Biochemist: The target is a bacterial NADPH-dependent FMN reductase-like domain-containing protein: MPQRPALAVITASTRDGRFGPVVADWFSARAEEHGAFAVRRVDLADPALDFPAAVDSADAFAVVTPEYNHGYPGPLKEAVDSVHTGWIAKPVGFVSYGGLSGGLRAVEQLRVVFAELHAVTVRDTVSFHGAHVQFREGRAQDADPAAKKLLTTLHWWASALVPVRGSYPA

The starting design is a 68-residue minibinder: QKVDFDGYEFASVEEGQRVFADILKEIANGNIDFLEEFDDDEIRALLEYAKEQGNEEAQRLLEEYLRR

Backbone model:
């Protein structure tokens, strides 16, 4: 590839006082250190955000999401639904958090959403169980190997799909 | 593959043990403001683990919290 594929790191939470930016900052730093992607921050709480354009220009996605009531945030679903074709044949990874479950139930629900949109969700995830404590105690770095694996796998998929996604069967 | 630890999925038993231990350590130090982010089932899971580990201070604070 003549240049690095673009990775959109999407902050899915929009509440005041949300923890999402802390997690997204952490993961974006891991992605910069990994070096395989041109990293772009996409914050759903940003009123200036052109979300469809951000999706269209990305080659891969890392969705940073809490779990609210066993599911993913409503604003994330609205954002995902606002984009029709920008997801097609692109890999999606998840960085989740929320309580002791680590947001993993929200992730499983999102996999079927992205499958409907012709995206490929990556099996490996980063999840933070008790995220506030893990970050306060300096233990977020225990997830560094998981982040490296997610980024490596995302890059493998993105590199494979970029040359061919224009021919994706309709 | 995920594994079950005390009713929750983790990457390994070791991760589950570390997560619970870290949370109980914070509780035993009196740092309990983050408990509002857990539901009652999660607080009960933490309480059960505190009892199993003999963590009397965490147990006391978690029992007090559930009565609120």
């Amino acid at each position: 590839m003549p240049q690095r594929p673009a990775l959109a790191v999407i902050t899915a939470s929009t509440r005041d006082g949300r923890f999402g930016p802390v997690v997204a900052d952490w993961f974006s730093a891991r992605a910069e250190e990994h070096g395989a992607f041109a990293v772009r921050r996409v914050d759903l709480a940003d009123p200036a955000l052109d979300f469809p354009a951000a999706v269209d220009s990305a080659d891969a996605f890392a969705v940073v999401t809490p779990e609210y009531n066993h599911g993913y945030p409503g604003p994330l679903k609205e954002a995902v639904d606002s984009v029709h074709t920008g997801w097609i044949a692109k890999p999606v990874g998840f960085v989740s958090y929320g309580g002791l479950s680590g947001g993993l139930r929200a992730v499983e629900q999102l996999r079927v959403v992205f499958a409907e949109l012709h995206a490929v969700t990556v099996r490996d995830t980063v999840s933070f169980h008790g995220a506030h404590v893990q970050f306060r105690e300096g233990r977020a770095q225990d997830a560094d190997p998981a982040a490296k694996k997610l980024l490596t796998t995302l890059h493998w998929w993105a590199s494979a799909l970029v040359p061919v996604r224009g021919s994706y069967p309709a | 593959q995920k594994v079950d630890f005390d009713g929750y999925e983790f990457a390994s038993v070791e991760e589950g043990q570390r997560v619970f231990a870290d949370i109980l350590k914070e509780i035993a130090n009196g740092n309990i403001d983050f408990l509002e982010e857990f539901d009652d089932d999660e607080i009960r899971a933490l309480l059960e683990y505190a009892k199993e580990q003999g963590n009397e201070e965490a147990q006391r604070l978690l029992e007090e919290y559930l009565r609120r």

Where do they meet?

Structural biologist: Binder Tyr8, Phe20, Phe38 and Glu42 gather around Leu100 in a target loop. Binder Phe10 and Val19 rest on target His129, while Ile23, Glu26 and Phe34 cover target Val133, near its charged neighbours Arg136, Glu137 and Arg139. All the structures and outcomes here are computed, not measured.

Biochemist: Call the best design so far the template. Is the Phe10Glu, Glu42Val mutant predicted to bind more strongly?

Structural biologist: No, far more weakly, with no reliable placement on the target. Loop position 10 trades its ring against target His129 for a charge, and helix 2 loses the side chain that hydrogen-bonds to target Leu100's backbone. Either swap could be responsible.

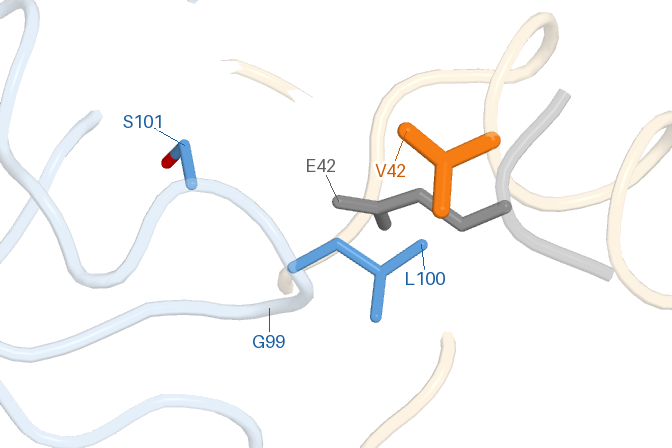
Glu42Val beside target Gly99, Leu100 and Ser101, with the old side chain gray, the new one orange and target residues blue. Only one of the repeated predictions is pictured each time, with dashes for its possible hydrogen bonds; the text follows the consensus of the predictions, so the two can differ.

Biochemist: Would Asp33Tyr be worth keeping?

Structural biologist: Not especially; predicted binding barely changes. The loop aspartate has no steady partner, whereas tyrosine lies against target His132 and Arg136 and hydrogen-bonds to the latter. The added contacts bring no evident benefit.

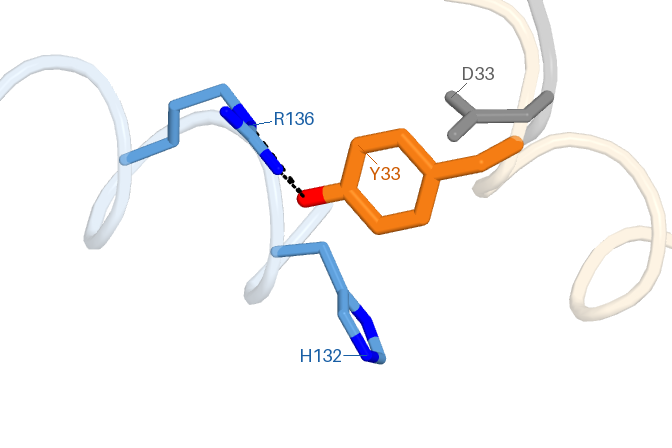
Asp33Tyr with target His132 and Arg136.

Biochemist: Evaluate Glu9Tyr with Glu26Gln: better, worse or equivalent?

Structural biologist: A better predicted binder, and the new template. In helix 1, Gln26 stays on target Val133 and gives up a salt bridge to Arg136, but replaces a like-charge approach to Glu137 with a hydrogen bond. Relieving that repulsion may help, though neither swap is isolated. Loop position 9 still only grazes target Leu104 and His129, while binder Tyr8 gains contact with Ser101.

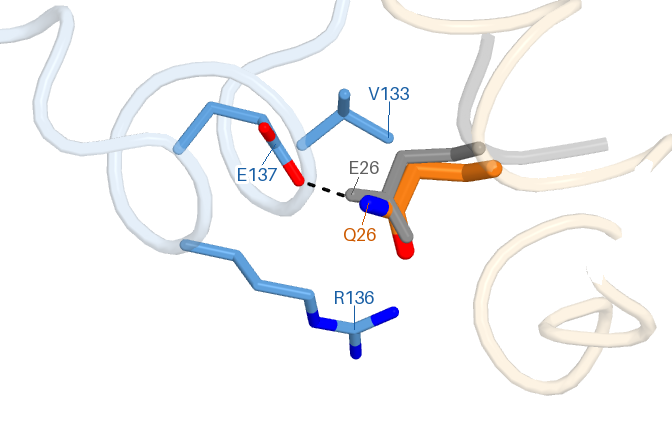
Glu26Gln with target Val133, Arg136 and Glu137.

Biochemist: What would you expect from Ile23Thr with Phe38Tyr?

Structural biologist: Expect roughly unchanged binding, so the template stays. The smaller Thr23 in helix 1 only brushes target Val133, and loop Tyr38 keeps Gly99 and Leu100 but loses Gly130. The template's salt bridge from Asp33 to target Arg136 also goes. Perhaps in compensation, binder Phe34 reaches target His132, and Glu42 hydrogen-bonds to target Ser101's backbone.

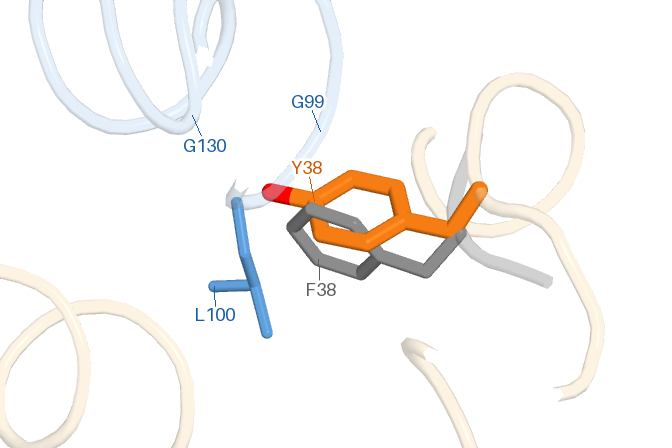
Phe38Tyr with target Gly99, Leu100 and Gly130.

Biochemist: I only have budget for improvements. Does Glu42Asp qualify?

Structural biologist: It qualifies; predicted binding goes up, and it joins the template. Aspartate leaves target Gly99 but keeps the packing and backbone hydrogen bond at Leu100. A shorter side chain may hold that bond with less flexibility to lose. Binder Asp22 stops packing against target Arg139, though their salt bridge remains.

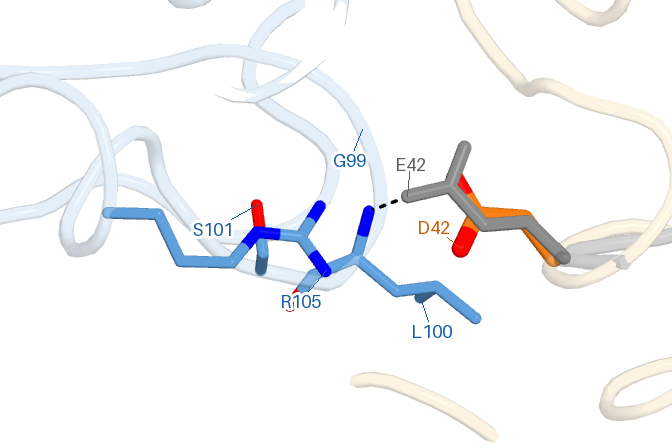
Glu42Asp with target Gly99, Leu100, Ser101 and Arg105.

Biochemist: Does Lys25Arg compromise binding?

Structural biologist: No, it is predicted to match the template, which stays. Lysine in helix 1 has no lasting target contact. Arginine forms a salt bridge with target Glu137, but binder Glu37 loses its hydrogen bond to His132, possibly cancelling the gain.

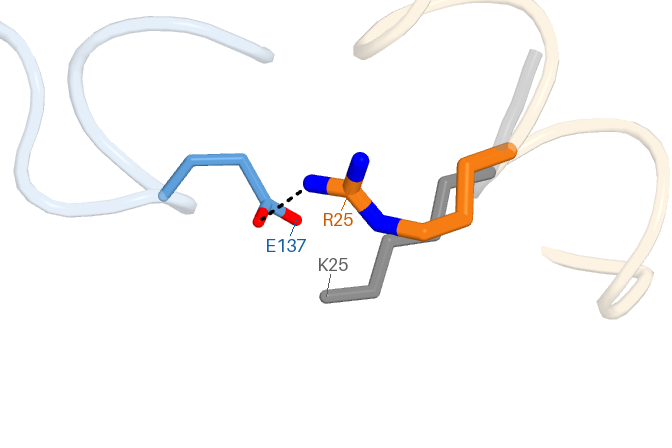
Lys25Arg with target Glu137.

Biochemist: Is the Tyr8Phe, Asp22Asn mutant predicted to bind more strongly?

Structural biologist: No, it appears weaker in the model. Loop Phe8 keeps tyrosine's contacts with target Leu100 and Ser101. In helix 1, neutral Asn22 loses the salt bridge to target Arg139, and binder Arg18 loses its packing there and its bridge to target Asp142. That points toward Asn22 without proving it.

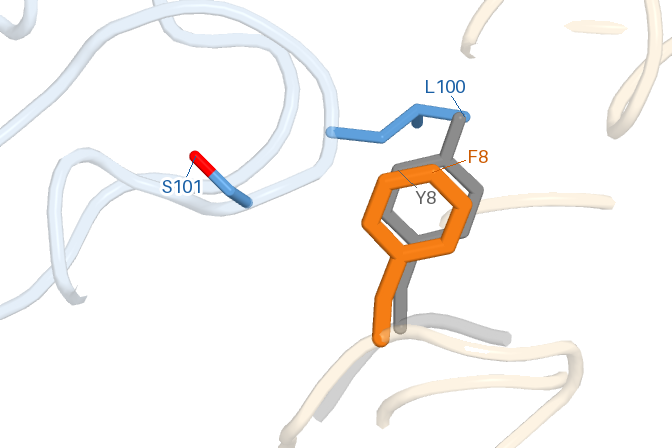
Tyr8Phe with target Leu100 and Ser101.

Biochemist: Would Gly7Lys with Tyr8Phe be worth keeping?

Structural biologist: Yes, predicted binding improves, and both enter the template. Lys7 only skims target Ser101, where glycine had no steady contact. Phe8 leaves Ser101, stays on Leu100 and gains a backbone hydrogen bond to target His129, while binder Tyr9 settles against target Ser101 and Arg105. The loop seems to seat better, but neither swap can take sole credit.

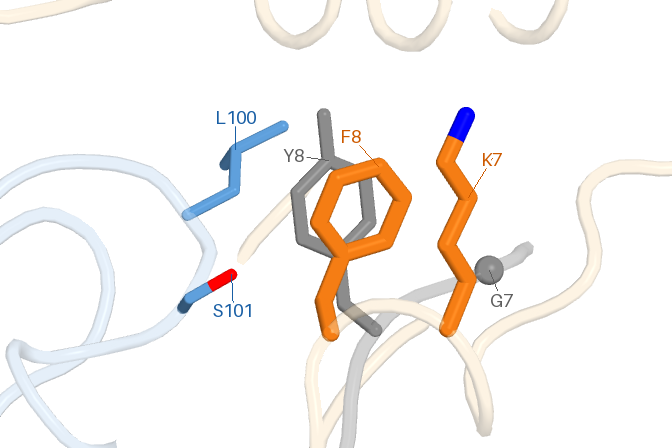
Tyr8Phe and Gly7Lys with target Leu100 and Ser101.

Biochemist: How does Phe20Val with Asp42Trp rate: better, worse or equivalent?

Structural biologist: A far worse predicted binder, with no dependable docked arrangement. Both original residues touch target Leu100. Valine shrinks the hydrophobic surface of helix 1, and bulky tryptophan removes the carboxylate that bonds to the target backbone, so either might unseat the binder.

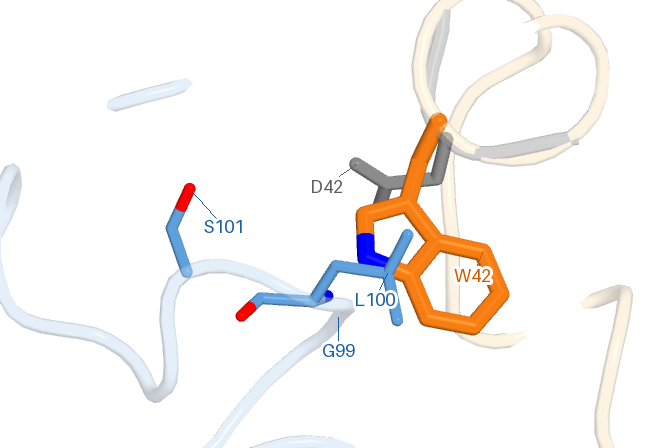
Asp42Trp laid onto the earlier design's pose, with target Gly99, Leu100 and Ser101.

Biochemist: What should I expect from Phe38Leu?

Structural biologist: Expect much weaker binding. Phenylalanine spans target Gly99, Leu100 and Gly130, whereas leucine reaches only Gly99, and binder Glu37 loses its hydrogen bond to His132. Glycines leave backbone exposed, which a broad, flat ring probably covers better than a branched chain.

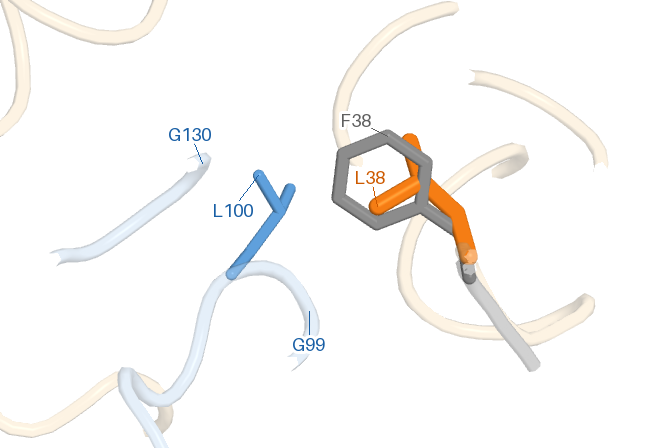
Phe38Leu with target Gly99, Leu100 and Gly130.

Biochemist: Does Tyr9Pro earn a place in my budget?

Structural biologist: It doesn't; predicted binding goes down. Proline keeps target Ser101 and Leu104 but exchanges Arg105 for His129. Binder Phe8 loses its backbone hydrogen bond, and Leu46 in helix 2 comes off target Leu100. Proline's constrained backbone may distort the loop.

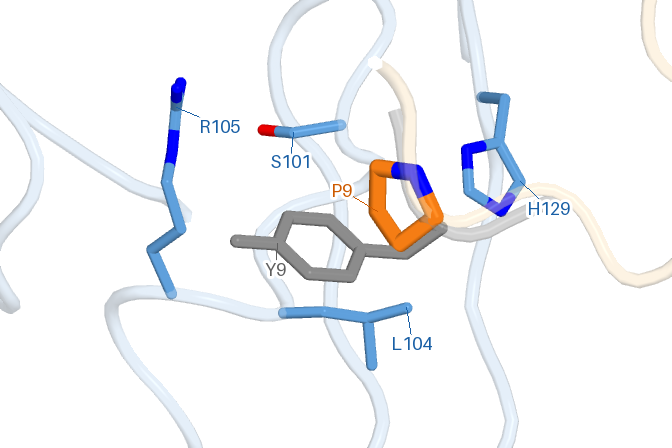
Tyr9Pro with target Ser101, Leu104, Arg105 and His129.

Biochemist: Does Ile23Met compromise binding relative to the template?

Structural biologist: Yes, severely, by prediction. Isoleucine sits on target Val133, but the longer methionine goes to Leu100 instead, and binder Tyr9 loses Ser101. Shape seems to matter here, beyond being hydrophobic.

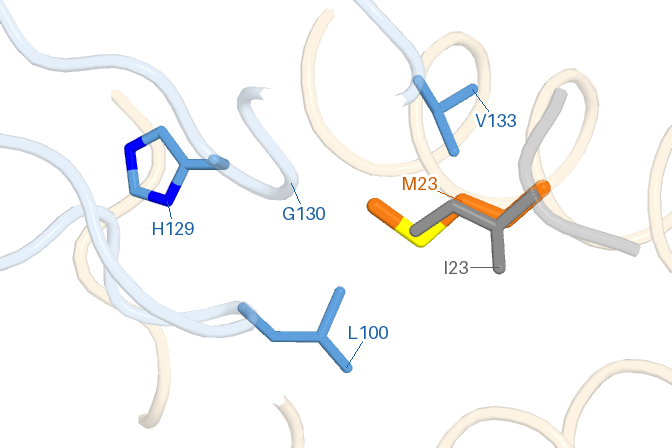
Ile23Met with target Leu100, His129, Gly130 and Val133.

Biochemist: Is the Phe10Trp, Val19Met mutant predicted to bind more tightly?

Structural biologist: No, far more weakly, and the model finds no convincing pose. Both original residues lie against target His129, and both replacements are larger. Crowding is plausible, but there are no contacts to confirm it.

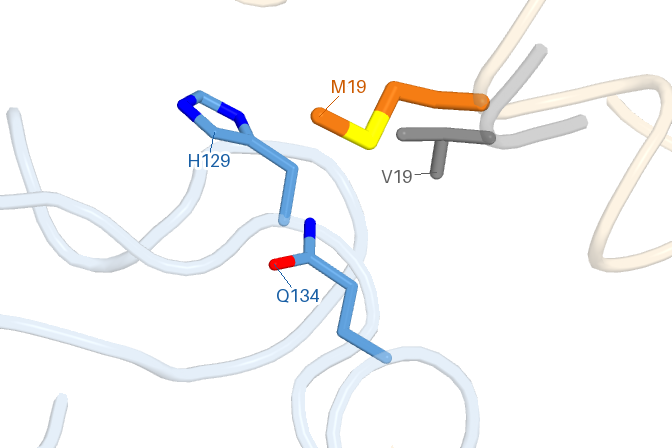
Val19Met with target His129 and Gln134.

Biochemist: Would Phe10Leu be worth adopting?

Structural biologist: Not especially; computed binding hardly moves, so Phe10 stays. Leucine also rests on target His129, suggesting that this contact needs no aromatic ring.

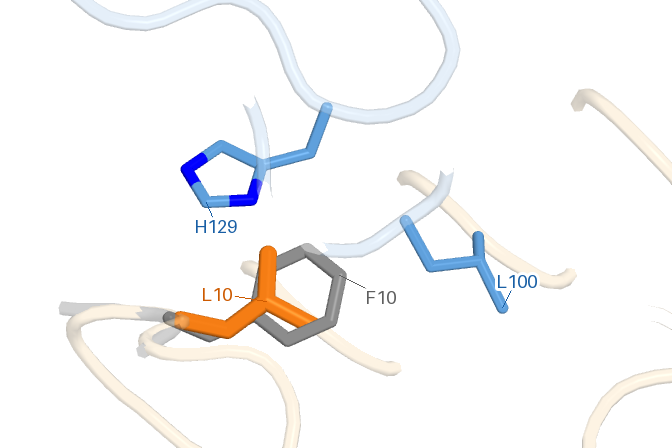
Phe10Leu with target Leu100 and His129.

Biochemist: Is Phe38Tyr with Asp42Glu better, worse or equivalent?

Structural biologist: A worse predicted binder. Tyr38 again loses target Gly130, while Glu42 keeps aspartate's contacts with Leu100. Binder Val19 gains target Gln134, but Leu46 loses Leu100. Undoing the favorable Glu42Asp swap is a likely contributor, though tyrosine may share the blame.

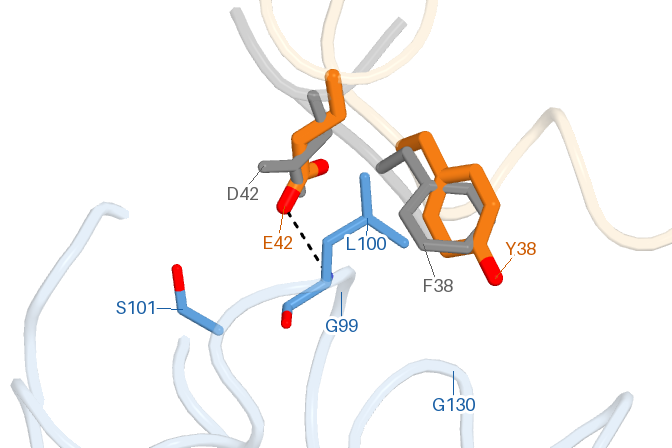
Phe38Tyr and Asp42Glu with target Gly99, Leu100, Ser101 and Gly130.

Biochemist: What would you expect from Asp22Glu with Phe34Asp?

Structural biologist: Expect weaker binding. The longer Glu22 loses the bridge to target Arg139 and lies near negatively charged Glu137. Loop Asp34 keeps target Val133 and bridges to Arg136, but gives up His132, while binder Asp33 loses its own Arg136 bridge. Binder Gln26 shifts its packing from Val133 to Glu137, and Glu37 moves its hydrogen bond from His132 to Val133's backbone. The misplaced charge, the missing ring or both could be the cause.

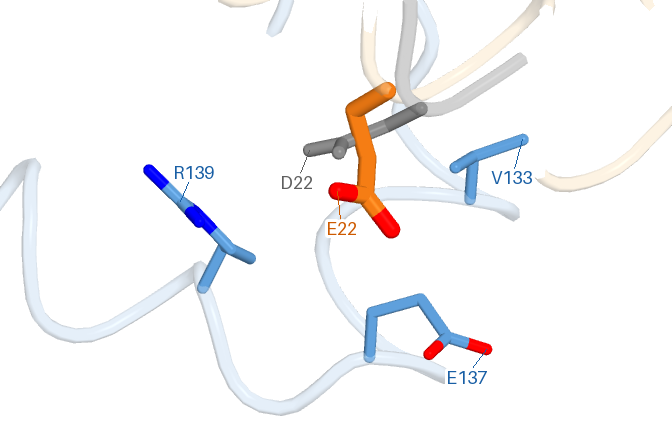
Asp22Glu with target Val133, Glu137 and Arg139.

Biochemist: Which design comes out best overall?

Structural biologist: The one carrying Gly7Lys, Tyr8Phe, Glu9Tyr, Glu26Gln and Glu42Asp, predicted to bind far better than the start, with a confidently modelled interface: QKVDFDKFYFASVEEGQRVFADILKQIANGNIDFLEEFDDDDIRALLEYAKEQGNEEAQRLLEEYLRR

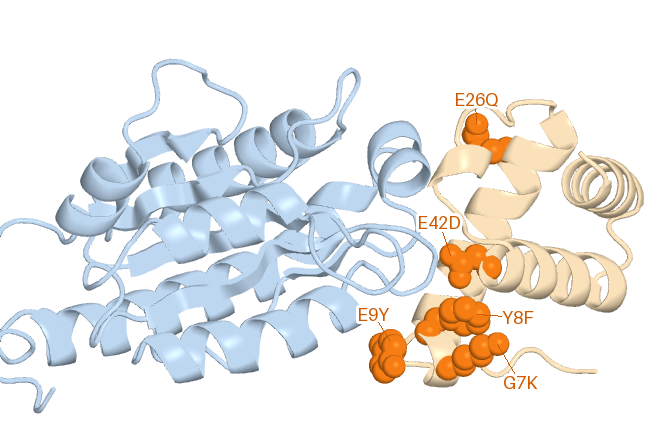
The final complex, with the target pale blue, the binder pale orange and side chains that differ from the start as orange spheres.

Biochemist: So what does this target want from a binder?

Structural biologist: The predictions favor surrounding target Leu100 with hydrophobic side chains: binder Phe8, Phe20, Phe38 and Leu46. Position 38 does best with a flat ring, and 42 with a short aspartate bonding to the target backbone. Binder Tyr9 extends this patch to target Ser101, Leu104 and Arg105.

Against target His129, they favor keeping binder Val19, with phenylalanine or leucine at 10. Binder Ile23 and Phe34 cover target Val133, though threonine at 23 is tolerated alongside Tyr38. At the charged edge, binder Asp22 pairs with target Arg139, and neutral Gln26 hydrogen-bonds to both Arg136 and Glu137.

They argue against leucine at 38, methionine at 23 and proline at 9. Paired swaps also caution, less specifically, against enlarging 10 and 19 together, charging 10 or 34, shrinking 20, replacing Asp22 or making 42 hydrophobic. Extra contacts from swaps at 25 or 33 bring no predicted gain.